Engineer: The target is a bacterial VOC domain-containing protein: MRENSVINLHASDLRTFIPSRDFVLSRDFYSALGCELEWSDDNLALFNLAGSRFYLQRYYVKEWAENSMLHISVQDAANCFTDITGLIESGRFPSVRVAPPKRESYGALVTYVWDPSGVLLHLTQWDEG

The starting antibody Fv, numbered sequentially along each chain, is: VH: QVQLQESGPGLVKPSETLSLTCTVSGFSVGGRLWHWVRQAPGKGLEWLGVIYNEEWIVYNTPFTSRLTISVDTSKNQFSLKLSSVTAADTAVYYCARLTNADGSHWGQGTLVTVSS VL: EIVLTQSPDFQSVTPKEKVTITCRASQSVSNNLHWYQQKPDQSPKLLIKHASQSMSGIPSRFSGSGSGTDFTLTINSLEAEDAATYYCQQWSSALVTFGQGTKLEIK

Structure prediction before any mutation:
């Protein structure tokens, strides 16, 4: 009988890399969403949102970007929708899209946002209770 | 610049359907949030509902059974129908964009009187 | 439904006085509370969005404060042109509501 083993990475942090077709535009977009830019060079930016960190990188493969997703728990998905609709109307981010809030069967109201590179954001308001 | 203009009959008989259209100029009606608000004579503002394309429509609770809001992108208009009206539905009706980056936009309002 | 209760309903005020109008929400609206001014026979005009953000072109004598359930619109030195009805409005979820209004008149 063979035992299944589980290794231990001794990890202290986990971060995702978000691709960008236009690095500066995407950096401005995540800043406009309220993500804190902790540092940046010409090819990489480190953001913090609600205590979680992620990288934005000057690197783009269409199929990877369009199949990448972030989950962001929010207090009010409908308000996120109206605020992001206003951000799009300002003309600052012409490639960004937003869909109206959708009730999902798993107990949430979700506003879907496609960032400037096609990365999908789930702005998720969990049902109370 | 952006302008909203309400149009429709100013007099509607009880039990009939109140029908108004808002014509939008300066913006496409598509991809934006559009509201209807009314104000009975001498009273406060009452929100009726909001529409985003034909994809997201929210009605104020008392009106869910009587109110229909729709969009016609080819005419750059959005519309309101309120069925089974009574004298309590007499009001100035406004179409509007509420709370956005460049402020709010309201039509001038149109008085609709429900009377025999 | 989130009910917004304004106070006072009516106030007669002297020019240059400080005026305070309050709005209380029946449940938290975070900062999703906005203030409108409506002059007689005119459409409403947005003054303050998100509790405290003044709209472009609004005189500096107008300010807003508060969060959660208790909000205040302040006019620091009332001018005659400020005679109007003022409404608070919330949109913290799918439904929008307005307060009942506060009418200001000049003595």
């Amino acid at each position: 009988m063979r035992e299944n083993s589980v290794i231990n990475l001794h990890a202290s942090d986990l971060r995702t890399f978000i691709p960008s077709r236009d690095f500066v535009l995407s950096r401005d977009f995540y800043s406009a969403l309220g993500c804190e830019l902790e540092w940046s060079d010409d090819n990489l930016a480190l953001f913090n949102l609600a205590g979680s960190r992620f990288y934005l990188q000057r690197y783009y493969v269409k199929e990877w970007a369009e199949n990448s997703m972030l989950h962001i728990s929010v207090q009010d998905a409908a308000n996120c929708f109206t605020d992001i609709t206003g951000l799009i109307e300002s003309g600052r981010f012409p490639s960004v899209r937003v869909a109206p809030p959708k009730r999902e069967s798993y107990g949430a109201l979700v506003t879907y946002v496609w960032d400037p590179s096609g990365v999908l954001l789930h702005l998720t308001q969990w049902d109370e209770g | 610049q952006v302008q909203l203009q309400e149009s429709g009959p100013g007099l509607v008989k009880p039990s009939e359907t109140l029908s108004l259209t808002c014509t939008v100029s300066g913006f496409s009606v598509g991809g934006r949030l559009w509201h209807w608000v009314r104000q009975a004579p001498g009273k406060g503002l009452e929100w009726l509902g909001v529409i985003y394309n034909e994809e997201w429509i929210v009605y104020n609770t008392p009106f869910t059974s009587r109110l229909t809001i729709s969009v016609d992108t080819s005419k750059n208009q959005f519309s309101l129908k309120l069925s089974s009206v009574t004298a309590a539905d007499t009001a100035v009706y406004y179409c509007a964009r509420l709370t956005n980056a460049d402020g709010s936009h309201w039509g001038q309002g149109t008085l609709v009187t429900v009377s025999s | 439904e989130i009910v917004l209760t304004q106070s006072p309903d009516f106030q007669s005020v002297t020019p240059k006085e400080k005026v305070t109008i309050t709005c209380r929400a029946s449940q938290s609206v975070s900062n999703n509370l906005h203030w409108y001014q409506q002059k007689p026979d005119q459409s409403p005009k947005l003054l303050i969005k998100h509790a405290s953000q003044s709209m472009s072109g609004i005189p500096s004598r107008f300010s807003g404060s508060g969060s959660g359930t208790d909000f205040t619109l302040t006019i620091n030195s009332l001018e005659a042109e400020d005679a109007a009805t003022y409404y608070c409005q919330q949109w913290s979820s799918a439904l929008v509501t307005f307060g009942q209004g506060t009418k200001l008149e000049i003595k």

Analyst: All structures and binding effects discussed here are predicted by computer, and none is measured in a laboratory.

Engineer: The first round swaps in VH Y52L, in CDR-H2. What happens?

Analyst: Predicted affinity falls sharply, so the starting design stays as the template, our best design so far. VH Y52 rests against target F81 and P100, and leucine may be a poor substitute for its broad ring. The variant cannot be placed reliably on the target, so its contacts are unknown.

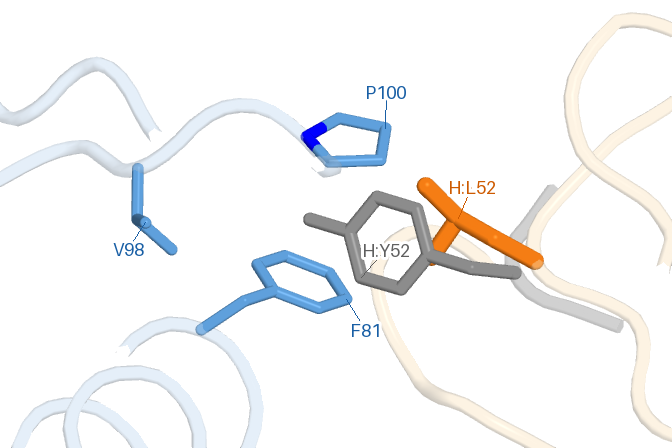
VH Y52L is laid onto the earlier pose, with the old side chain gray, the new one orange, and target F81, V98 and P100 blue. Each close-up shows one of several predicted models, with close polar atoms joined by dashes; the discussion ignores those that don't recur across predictions.

Engineer: What about VH T99N, in CDR-H3?

Analyst: The predicted effect is positive, and this becomes the template. Neither threonine nor asparagine keeps a consistent contact with the target at this stage, so the contacts do not explain the gain.

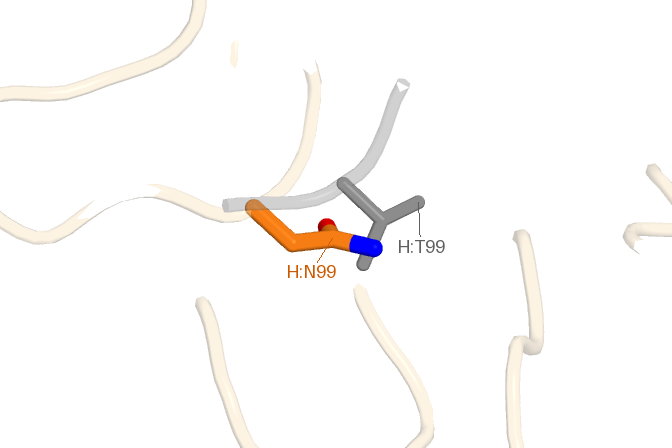
VH T99N is shown, with no target residue close enough to draw.

Engineer: How does VL A94I fare, in CDR-L3?

Analyst: It is predicted to weaken binding, so alanine stays. Alanine grazes target A78, and isoleucine grazes both A78 and L109. The backbone of VL S93 gains a hydrogen bond to target D76, but VH W56 loses its packing against target T82. The bulkier side chain may shift how the antibody sits.

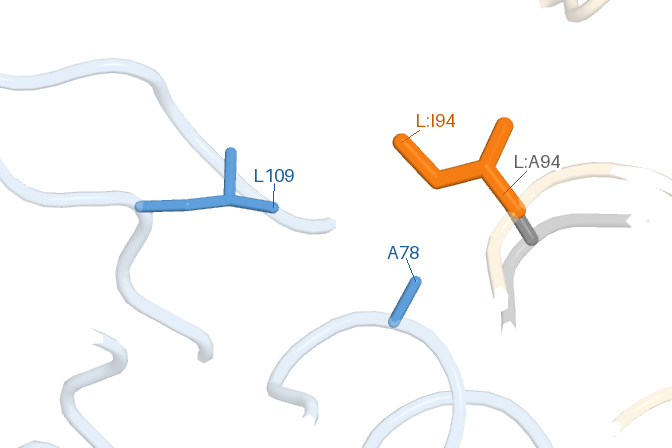
VL A94I appears with target A78 and L109.

Engineer: And VL N32R, in CDR-L1?

Analyst: Predicted affinity rises, and the swap joins the template. Asparagine only brushes target N79 and D83, whereas arginine lies against N79 and forms a salt bridge with D83. Its length and positive charge seem to suit this part of the helix. VL S93 also gains hydrogen bonds to target D76 and, through its own backbone, to target N79.

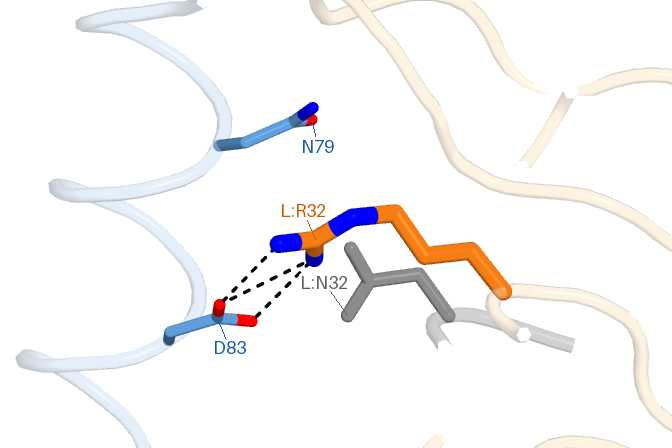
VL N32R is shown with target N79 and D83.

Engineer: What does VL S92T do, in CDR-L3?

Analyst: Predicted affinity is about the same, and the template keeps serine. Either small hydroxyl side chain only skims target N79. VL R32 picks up hydrogen bonds to target N79 and T82, with no evident benefit.

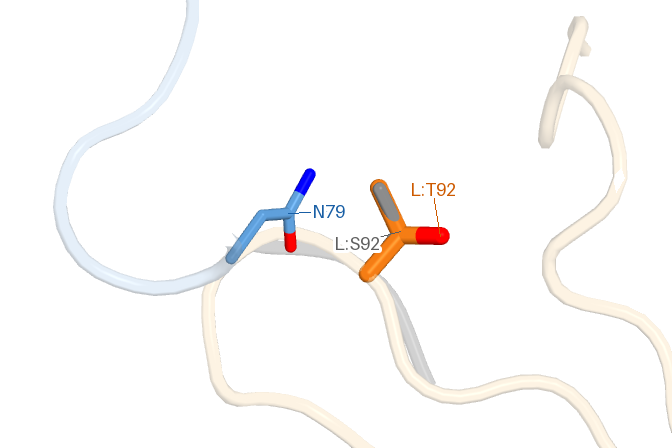
VL S92T appears beside target N79.

Engineer: This round combines VH R32M in CDR-H1 and VH A101I in CDR-H3 with VL S92T and VL A94G. What is the result?

Analyst: The variant is more likely to bind, by the model, and all four swaps enter the template. VH M32 still packs against target E89 but lacks the arginine's salt bridge. VH I101 settles against target G86 and L87, where alanine has no lasting contact. VL T92 brushes target D76 as well as N79, while VL G94 keeps a light touch on target A78 and loses one on N79.

Elsewhere, VH Y52 gains packing against target T85, the VH L33 backbone hydrogen-bonds to target E89, and VH N99 hydrogen-bonds to the backbone of target G86. The added hydrophobic packing is a plausible contributor, but no single swap can take the credit. Only VL S92T has a round to itself, where it is neutral.

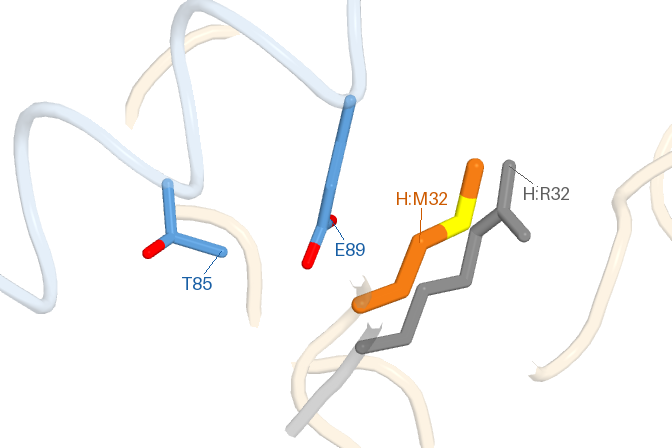
VH R32M is shown with target T85 and E89.

Engineer: What follows from VL S93V, in CDR-L3?

Analyst: The predicted effect is negative, so serine stays. Valine preserves the backbone hydrogen bond to target N79 but has no hydroxyl to bond with target D76. That loss probably outweighs the packing that VH D102 gains against target S90.

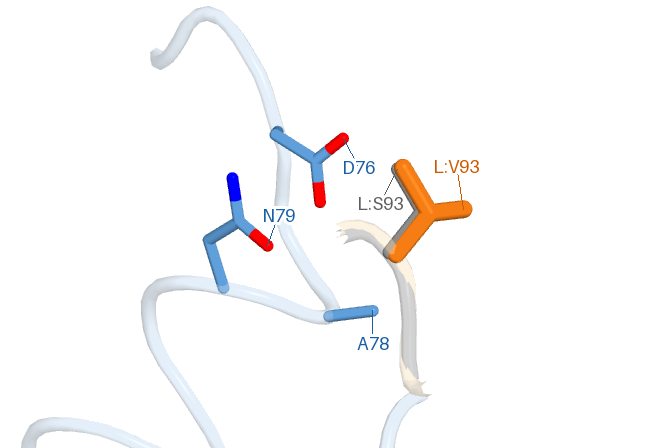
VL S93V appears with target D76, A78 and N79.

Engineer: How about VH D102V, in CDR-H3?

Analyst: Predicted affinity holds level, and the template is unchanged. Valine packs against target S90, which aspartate only grazes, but the closer contact seems to add little.

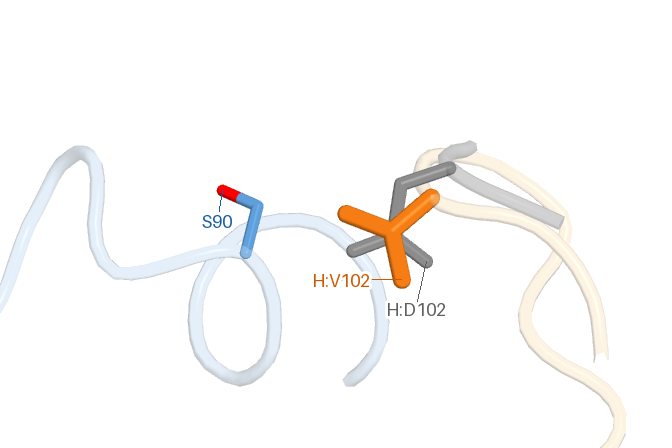
VH D102V is shown beside target S90.

Engineer: What happens with VL R32K?

Analyst: Predicted affinity falls, and arginine stays. Lysine retains the salt bridge with target D83 but loses the packing against target N79. Charge alone therefore seems insufficient, and arginine's broad, flat guanidinium group may supply the extra contact.

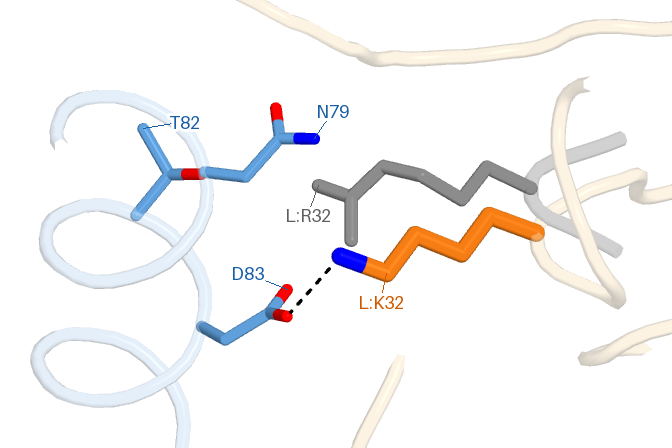
VL R32K appears with target N79, T82 and D83.

Engineer: And VH N100H, in CDR-H3?

Analyst: The predicted effect is neutral, so the swap is left out. Asparagine makes only glancing contact with target D83, and histidine has no persistent contact, so there appears to be little to lose.

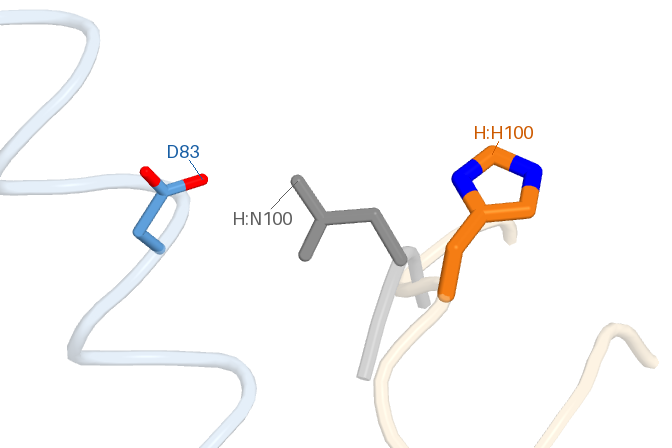
VH N100H is shown with target D83.

Engineer: What about VH N100E at the same position?

Analyst: Predicted affinity again hardly moves, and asparagine stays. Glutamate puts a negative charge near target D83, which would ordinarily be unfavorable. Perhaps the side chain is mobile or exposed enough for water to soften the repulsion.

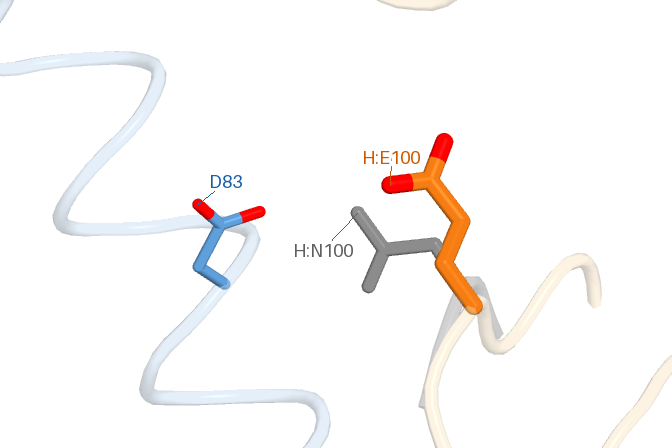
VH N100E appears beside target D83.

Engineer: How does VH M32K compare with the template?

Analyst: It is about as likely to bind, by the model, and methionine stays. Both side chains lie against target E89, and lysine forms no salt bridge there. This position may use the length of a side chain more than its charge.

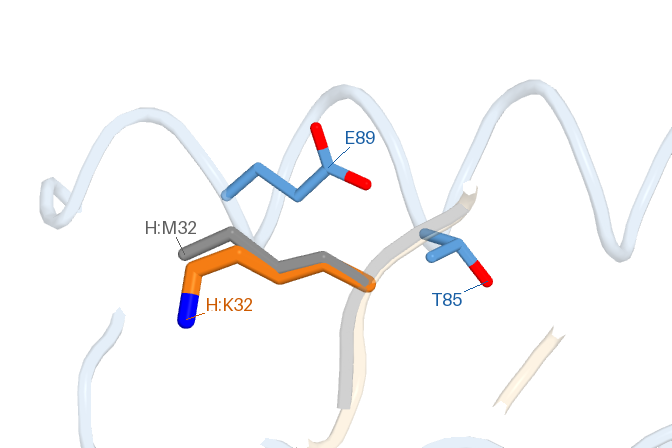
VH M32K is shown with target T85 and E89.

Engineer: This round has four VH swaps: L33Y in CDR-H1, E55R in CDR-H2, and N100S and D102G in CDR-H3. How do they fare?

Analyst: Together they are predicted to weaken binding greatly, and none is kept. In the template, VH L33 packs against target T82 and T85, and its backbone bonds to target E89. VH E55, N100 and D102 only brush target P100, D83 and S90, respectively. A bulky tyrosine might crowd the helix, but the variant has no dependable modelled position on the target, and the cause cannot be isolated.

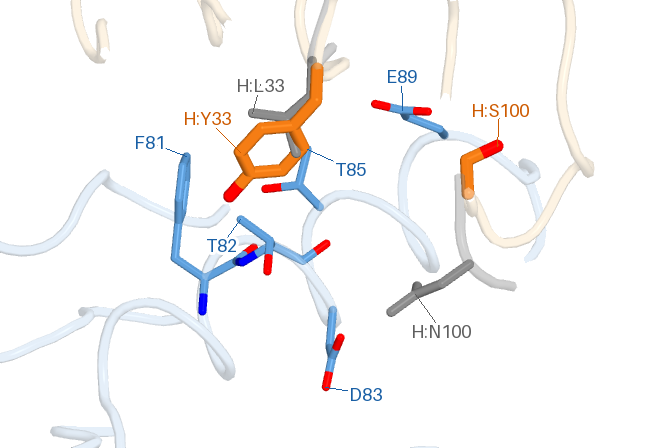
VH L33Y and VH N100S are laid onto the earlier pose, with target F81, T82, D83, T85 and E89.

Engineer: What about VH W56F in CDR-H2, VH R97L and D102E in CDR-H3, and VL R32F together?

Analyst: Predicted affinity falls steeply, so the template stands. VH F56 keeps the tryptophan's contacts with target F81, P100 and P101 but loses T82. VH L97 packs against target E89 and VL F32 against target D76 and N79, but the arginines' salt bridges to E89 and D83 are gone. VH E102 gains packing against target S90 and a salt bridge with target R92.

Meanwhile, VH I101 trades target G86 for D83, and the VL S93 backbone bond moves from target N79 to D76. Removing the charged partners of both helix acids is a plausible cause, although the four swaps cannot be separated.

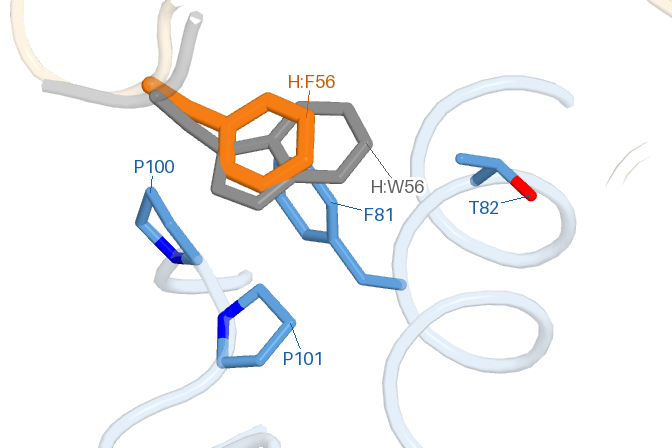
VH W56F appears with target F81, T82, P100 and P101.

Engineer: And VH R97H on its own?

Analyst: Predicted affinity is essentially unchanged, and the template keeps arginine. Histidine replaces the salt bridge to target E89 with a hydrogen bond and packing, while VH D102 gains packing against target S90. A polar partner for E89 may be enough here.

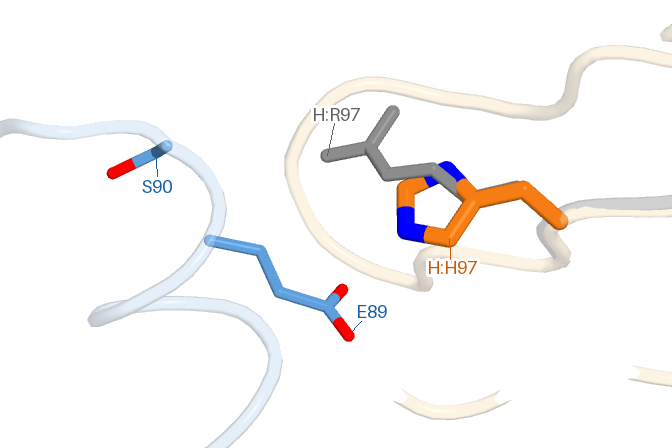
VH R97H is shown with target E89 and S90.

Engineer: Which design comes out best overall?

Analyst: It is the template carrying VH R32M, T99N and A101I with VL N32R, S92T and A94G: VH: QVQLQESGPGLVKPSETLSLTCTVSGFSVGGMLWHWVRQAPGKGLEWLGVIYNEEWIVYNTPFTSRLTISVDTSKNQFSLKLSSVTAADTAVYYCARLNNIDGSHWGQGTLVTVSS VL: EIVLTQSPDFQSVTPKEKVTITCRASQSVSNRLHWYQQKPDQSPKLLIKHASQSMSGIPSRFSGSGSGTDFTLTINSLEAEDAATYYCQQWTSGLVTFGQGTKLEIK

Its predicted affinity is far above that of the start, and its interface is modelled with confidence.

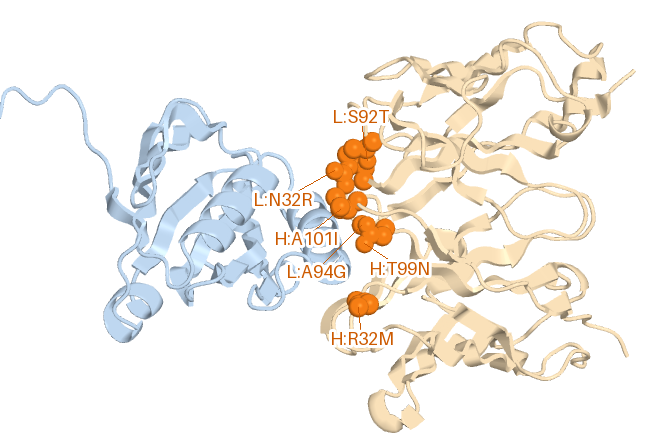
The whole final complex is shown with the target pale blue, the binder pale orange, and side chains that differ from the start as orange spheres.

Engineer: So what does this target want from a binder?

Analyst: The predictions favor large aromatics, VH Y52 and W56, over the patch around target F81 and P100, with Y52 also hydrogen-bonding to the backbone of target V98. Along the helix, VH L33 and VL W91 cover target T82, VH I101 covers target G86 and L87, and VH M32 lies against target E89.

They also favor polar partners for the target's acids: arginine at VL 32 for D83, the serine hydroxyl at VL 93 for D76, and arginine or histidine at VH 97 for E89. In the best design, VH N99 bonds to both target E89 and the G86 backbone.

VH 32, 100 and 102 and VL 92 tolerate the single swaps tried. The predictions argue against leucine at VH 52, a bulky residue at VL 94, valine at VL 93 and lysine at VL 32. They also disfavor the combinations that enlarge VH L33 or make both salt-bridging arginines hydrophobic, though the blame within each remains uncertain.